Engineer: The target is YozA from Chloroflexota, possibly just one domain of it: MMVKEEVNPNLSFEDAERMATTFKGLADPTRLKILAVLLQGDACVSELAERVQISQSAVSHQLRLLRHLRFVSARREGQQIIYHIDDEHIEDLFMQAYAHGKHMESVAEER

The starting nanobody, numbered sequentially like the target, is: EVQLVESGGGLVQAGGSLRLSCVASGITISTSVLAWYRQPPGNERDWVATIGDGDIEYADSVKGRFTVSRDNAKNTLYLQMNSLEPEDTATYYCWDYFAEIWGQGTLVTVSS

Analyst: All structures and binding outcomes here are computed from models of the complex, not measured.

Engineer: The first trial is Y97N, in the binder's CDR3, where Tyr97 packs against the target's His61 and Leu65. What happens?

Analyst: The modelled interface deteriorates, and the variant has no reliable placement on the target. A small, polar asparagine probably cannot cover those helix residues as a ring does. The starting design stays.

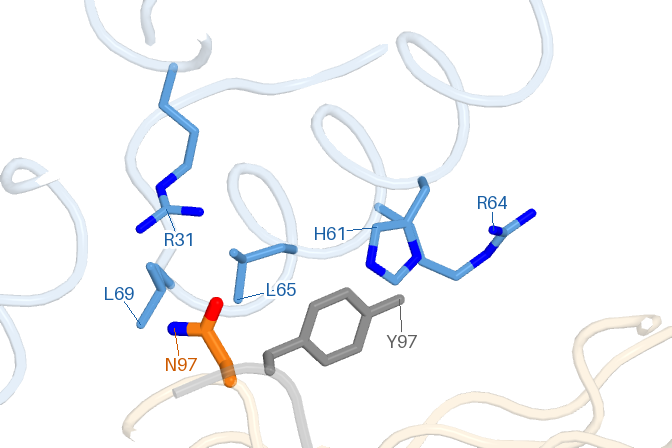
Y97N beside the target's His61, Arg64 and Leu65, with the old side chain gray, the new one orange and target residues blue. Only one of the repeated predictions is pictured each time, with dashes for its possible hydrogen bonds; the discussion ignores those that don't recur across predictions.

Engineer: Next, E57D with Y97F. Glu57 in CDR2 forms a salt bridge with the target's Arg67, and Tyr97 lies against His61 and Leu65.

Analyst: The pair is predicted to bind more tightly and becomes the best design so far. The shorter Asp57 trades the bridge for a hydrogen bond to the target's His68. Phe97 keeps the ring's contacts and adds the target's Arg64. Either could be responsible.

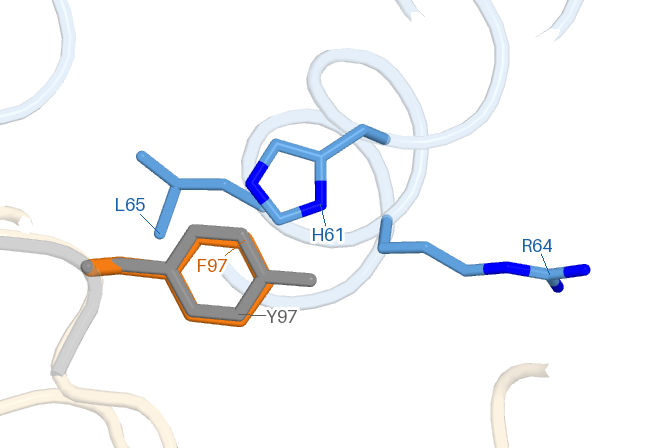
Y97F with the target's His61, Arg64 and Leu65.

Engineer: What about G52N with F97H? The backbone of Gly52 in CDR2 hydrogen-bonds to the target's His68, and Phe97 rests on His61, Arg64 and Leu65.

Analyst: The modelled interaction gets much weaker, with no dependable binding arrangement, so both are dropped. Histidine may be too polar beside the leucine, or asparagine may disturb the CDR2 backbone.

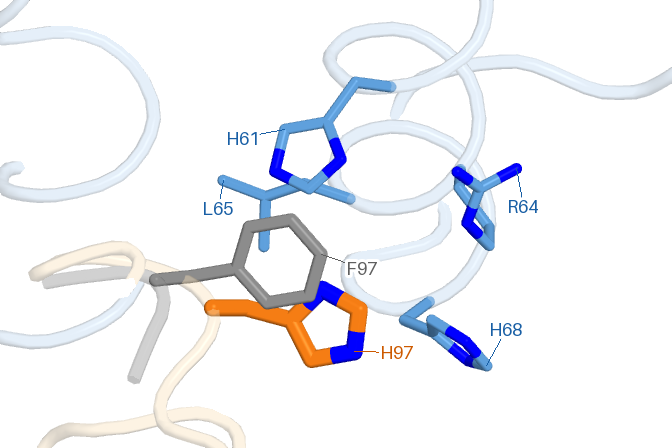
F97H among the target's His61, Arg64, Leu65 and His68.

Engineer: And I51Y alone? Ile51 in CDR2 only grazes the target's His68.

Analyst: It is predicted to be beneficial and is kept. Tyr51 still makes little contact, but elsewhere the binder's Thr31 now packs on the target's Glu17, and its Asp53 on Thr21 and Leu69, while Phe97 leaves His61. The benefit seems indirect, perhaps from a shift in how the loops sit.

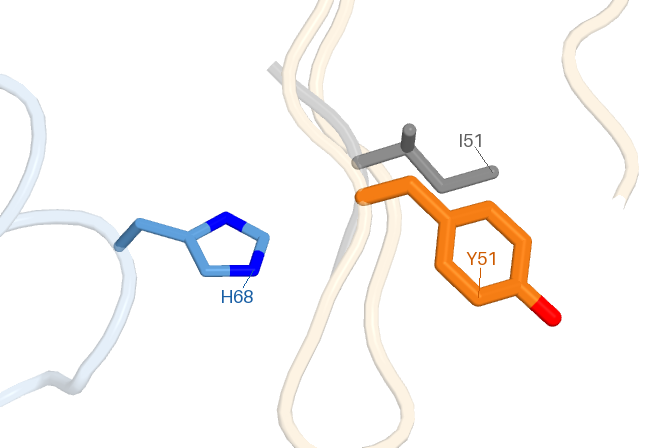
I51Y near the target's His68.

Engineer: Now D53E and F98W. Asp53 in CDR2 touches the target's Thr21 and Leu69; Phe98 in CDR3 touches Thr21, Lys24, Gly25 and Leu65.

Analyst: Together they are predicted to be neutral, and neither is adopted. Glu53 hydrogen-bonds to Thr21 but leaves Leu69, and Trp98 keeps the old contacts except Thr21. The binder's Phe97 swaps Arg64 for His61, and its Thr31 loses contacts with Glu17 and Lys24. Gains and losses may cancel.

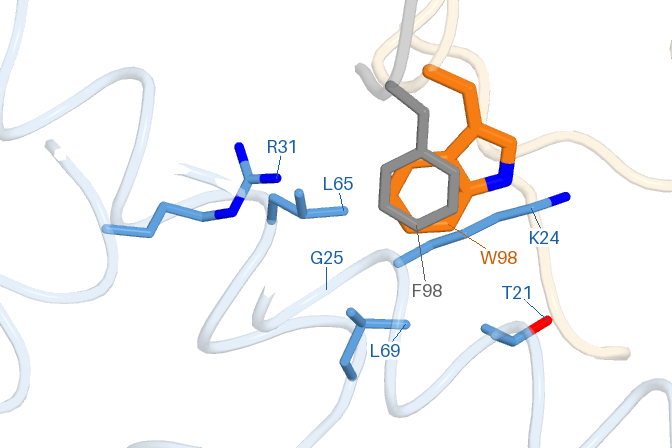
F98W with the target's Thr21, Lys24, Gly25 and Leu65.

Engineer: How does F98Y fare, where Phe98 covers that same patch of Thr21, Lys24, Gly25 and Leu65?

Analyst: The variant is predicted to bind more weakly, so phenylalanine stays. Tyr98 retains the packing and adds hydrogen bonds to the target backbone at Thr21 and Gly25, so the contacts don't explain the loss. Taking the hydroxyl out of water may cost more than those bonds return.

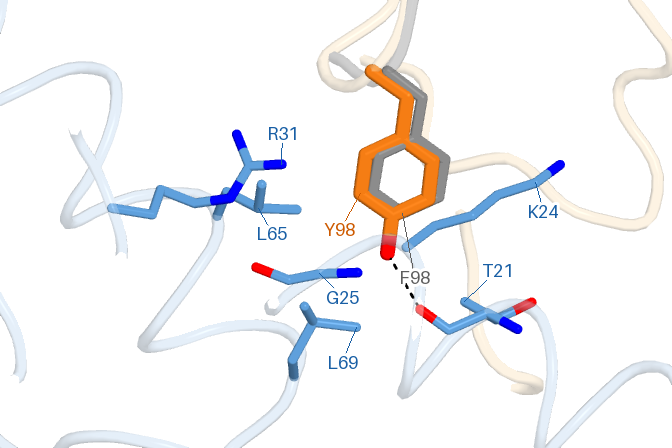
F98Y with the target's Thr21, Lys24, Gly25 and Leu65.

Engineer: Take T31D with F97Y. Thr31 in CDR1 packs on the target's Glu17 and hydrogen-bonds to Lys24 through side chain and backbone. Phe97 contacts Arg64 and Leu65.

Analyst: The modelled interface is about as good as before, and the pair is set aside. Asp31 keeps the backbone bond but puts a negative charge near Glu17, and Tyr97 holds only Leu65. That looks unfavorable, so the contacts don't account for the tolerance.

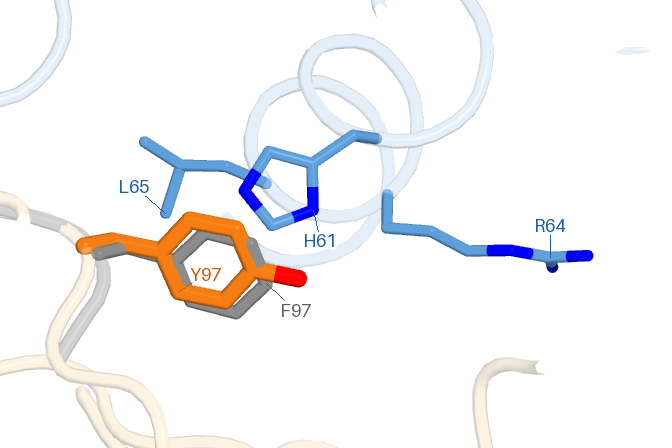
F97Y beside the target's His61, Arg64 and Leu65.

Engineer: What of D53E with E100K? Asp53 sits against the target's Thr21 and Leu69, and Glu100 in CDR3 lies near the target's Asp28.

Analyst: The modelled interface improves, and both carry forward. Lys100 packs against that loop aspartate and forms a salt bridge, while Glu53 hydrogen-bonds to Thr21. The binder's Phe97 moves from Arg64 to His61, its Phe98 leaves Gly25, and its Thr31 loses the backbone bond to Lys24. Turning repulsion into attraction is a plausible reason, though the lysine is not tested alone.

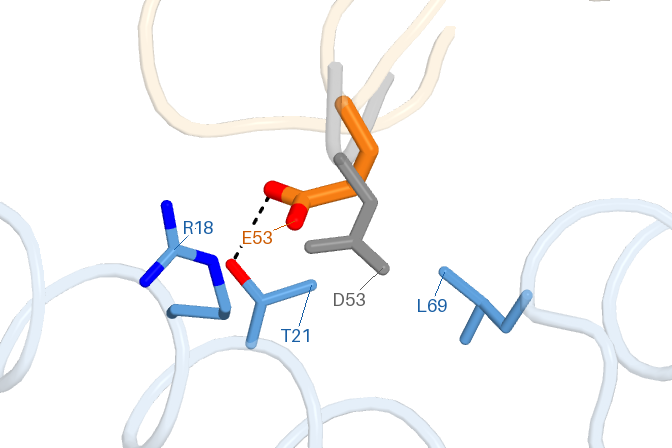
D53E near the target's Arg18, Thr21 and Leu69.

Engineer: Next come T31A and D55S. Thr31 now just brushes the target's Glu17 and Lys24, and Asp55 in CDR2 has a salt bridge to the target's Arg70.

Analyst: The predicted effect is neutral, so the best design so far stands. Ala31 remains marginal, and Ser55 gives up the bridge and merely skims the target's His68. That bridge appears dispensable here, perhaps because water competes for the charges.

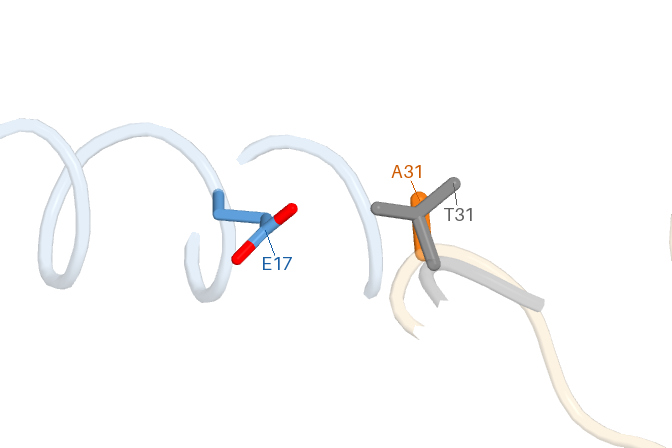
T31A near the target's Glu17.

Engineer: And G52H with W95N? Gly52 has its backbone bond to the target's His68; Trp95 in CDR3 packs on and hydrogen-bonds to the target's His61.

Analyst: Predicted binding hardly changes, and neither is kept. Asn95 nearly loses His61, and the binder's Glu53 and Asp55 let go of Thr21 and Arg70. However, His52 and Asp55 now pack on His68, which may compensate. Position 52 can evidently hold a side chain in this setting.

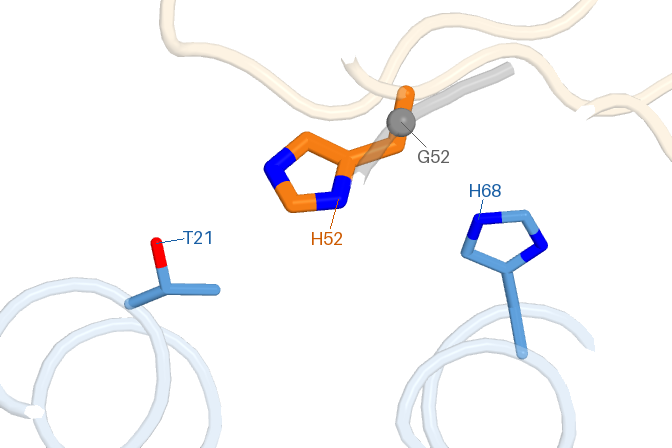
G52H with the target's Thr21 and His68.

Engineer: Now F97L and K100S. Phe97 lies on the target's His61 and Leu65, and Lys100 pairs with Asp28.

Analyst: This is predicted to be strongly deleterious, and the complex has no trustworthy arrangement. Leucine is hydrophobic but lacks a flat ring, and serine cannot form the salt bridge. Either loss could matter, and both substitutions are discarded.

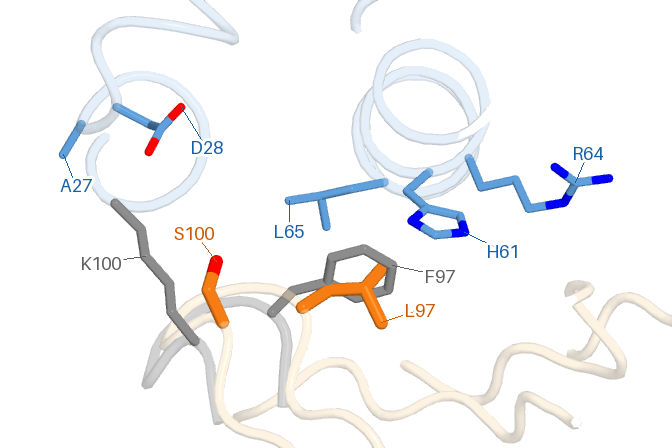
F97L and K100S with the target's Asp28, His61, Arg64 and Leu65.

Engineer: What about G52A with F98R? Gly52 bonds to the target's His68 through its backbone, and Phe98 packs on Thr21, Lys24 and Leu65.

Analyst: The modelled interface deteriorates sharply, with no convincing placement, so neither stays. Arginine would bring a positive charge beside Lys24 and remove a hydrophobic ring. Since position 52 accepted histidine earlier, arginine is the likelier cause, but alanine is not cleared.

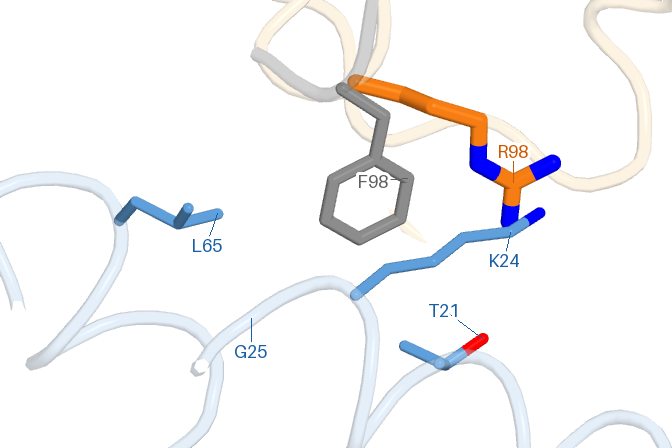
F98R laid onto the earlier design's pose, with the target's Thr21, Lys24, Gly25 and Leu65.

Engineer: Then E53D with F98G. Glu53 packs on and hydrogen-bonds to the target's Thr21, which Phe98 also touches along with Lys24 and Leu65.

Analyst: Much weaker binding is predicted, and the binder's position is uncertain. Earlier designs bound in the models with Asp53, so suspicion falls on glycine, which removes the whole ring and may loosen CDR3. The pair is rejected.

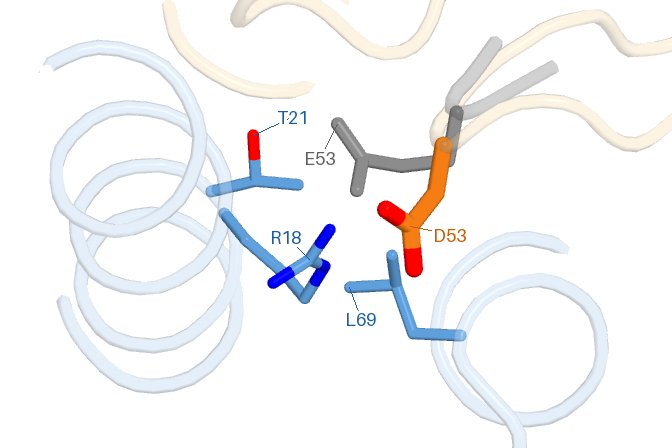
E53D near the target's Arg18, Thr21 and Leu69.

Engineer: How about S30R and I56V? Ser30 in CDR1 has no lasting contact with the target, and Ile56 in CDR2 only grazes the target's His68.

Analyst: The modelled interaction gets stronger, making this the best design so far. Arg30 reaches the target's Glu17 and forms a salt bridge, while Val56 stays peripheral. The new charge pair is the apparent gain, although the valine's share cannot be separated.

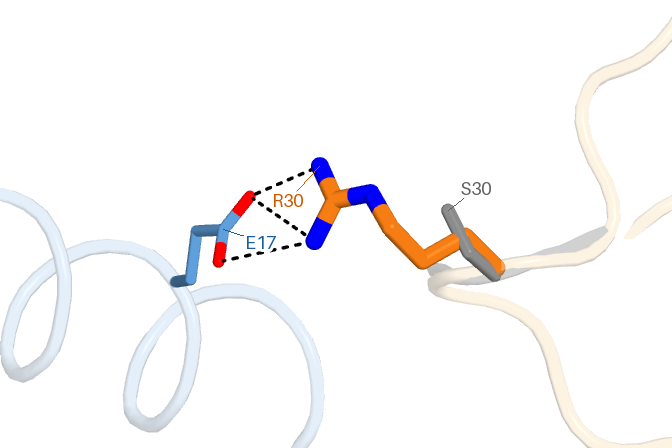
S30R with the target's Glu17.

Engineer: Next, Y51I and D57E, both returning to starting residues. Tyr51 lightly touches the target's His68, and Asp57 hydrogen-bonds to it.

Analyst: The combination is predicted to bind far more weakly and is dropped. Glu57 goes back to the target's Arg67, Ile51 stays marginal, and the binder's Glu53 and Asp55 lose Thr21 and Arg70. That fits the idea that Tyr51 helps position CDR2, though position 57 may contribute too.

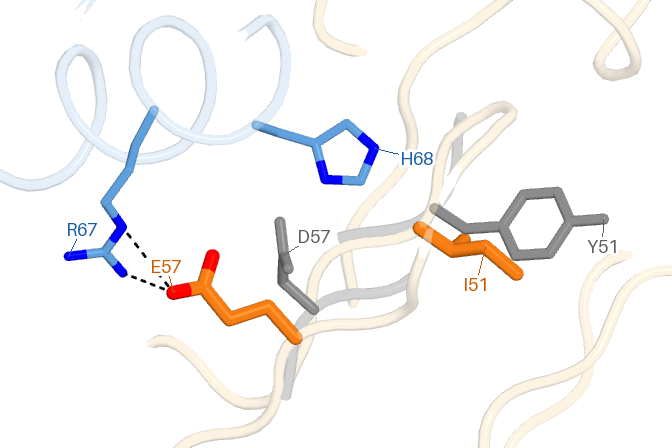
D57E and Y51I with the target's Arg67 and His68.

Engineer: And T31Q by itself? Thr31 makes only glancing contact with the target's Glu17, Thr21 and Lys24.

Analyst: It is predicted to be neutral, so threonine remains. Gln31 brushes the same residues and the target's Phe13 without gripping any. This looks like a tolerant position at the rim.

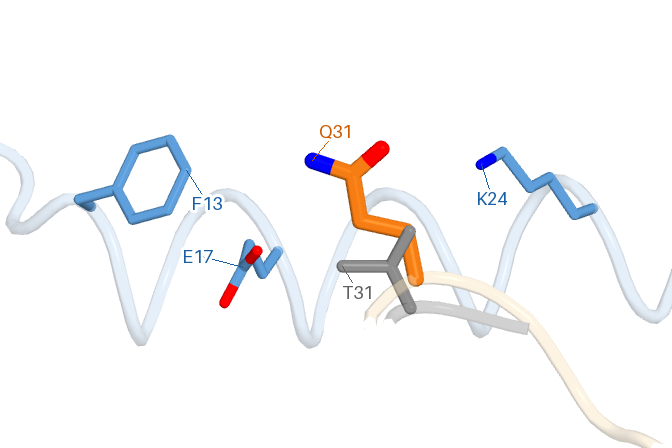
T31Q near the target's Phe13, Glu17 and Lys24.

Engineer: What does F98E do? Phe98 is packed against the target's Thr21, Lys24 and Leu65.

Analyst: The modelled interaction becomes far weaker, and it is not kept. Glu98 forms a salt bridge with Lys24 but abandons Thr21 and Leu65. The binder's Phe97 also loses His61, while its Thr31 gains Glu17. A charge pair apparently cannot replace the ring's hydrophobic packing here.

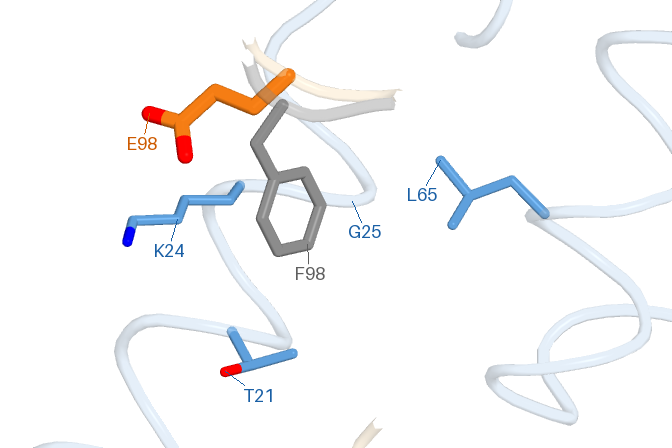
F98E with the target's Thr21, Lys24, Gly25 and Leu65.

Engineer: Now V33N with V56Y. Val33 in CDR1 packs on the target's Leu65, and Val56 scarcely reaches His68.

Analyst: The modelled interface deteriorates badly, so both valines stay. Asn33 still meets Leu65 and Tyr56 remains marginal. The binder's Asp57 loses its bond to His68, though Phe97 gains Arg64 and Phe98 gains Gly25. A polar amide against leucine may be costly, or the bulky tyrosine may disturb CDR2.

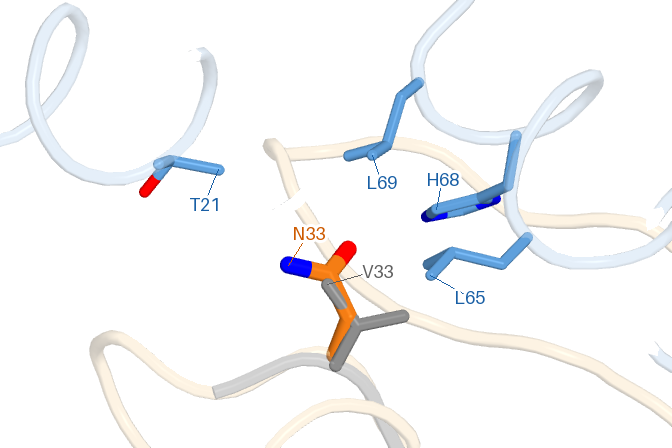
V33N among the target's Thr21, Leu65, His68 and Leu69.

Engineer: What about F98Y on this newer background, with Phe98 touching the target's Thr21, Lys24 and Leu65?

Analyst: It is predicted to be deleterious again and is left out. Tyr98 keeps those contacts, adds Gly25 and hydrogen-bonds to the backbone of Thr21. As before, the extra contacts don't explain the result; the hydroxyl may be costly to bury.

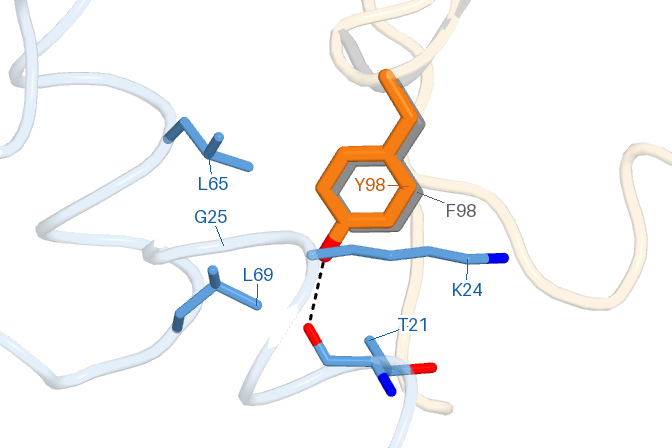
F98Y against the target's Thr21, Lys24, Gly25 and Leu65.

Engineer: Which design is best overall?

Analyst: The one carrying S30R, I51Y, D53E, I56V, E57D, Y97F and E100K. It is predicted to bind far more tightly than the start, with a confidently modelled interface: EVQLVESGGGLVQAGGSLRLSCVASGITIRTSVLAWYRQPPGNERDWVATYGEGDVDYADSVKGRFTVSRDNAKNTLYLQMNSLEPEDTATYYCWDFFAKIWGQGTLVTVSS

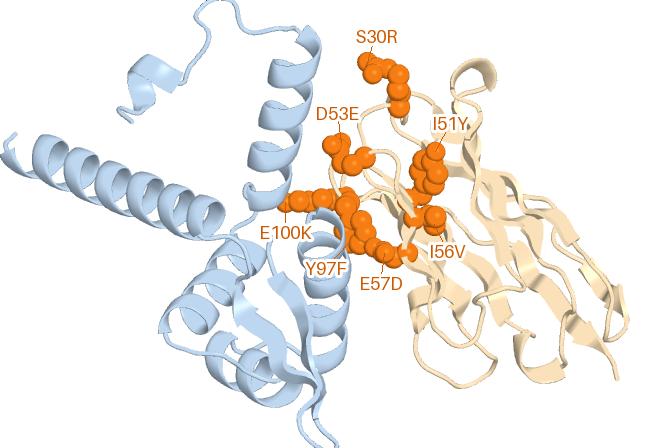
The whole final complex, target pale blue and binder pale orange, with side chains that differ from the start as orange spheres.

Engineer: So what does this target want from a binder?

Analyst: The predictions favor hydrophobic cover for its helical face. The binder's Phe98 spans the target's Thr21, Lys24 and Leu65, an aromatic Phe or Tyr at 97 covers His61 and Leu65, and Val33 also meets Leu65. The binder's Tyr37, Trp95 and Trp102 surround His61, and its Trp47 packs on Arg64.

In CDR2 they favor Tyr51, apparently as indirect support, with Gly52 and Asp57 hydrogen-bonding to the target's His68 and Glu53 to Thr21. Around that core they favor positive partners for the target's acids, Arg30 for Glu17 and Lys100 for Asp28, though each arrived with another substitution. Binder position 31 is permissive, and Asp55's bridge to Arg70 seems optional.

They argue against glutamate or tyrosine at binder position 98 and asparagine at 97. Less certainly, because these came in pairs, they disfavor arginine or glycine at 98, histidine or leucine at 97, and asparagine at 33. In these models, a new hydrogen bond or salt bridge at 98 is no substitute for a plain hydrophobic ring.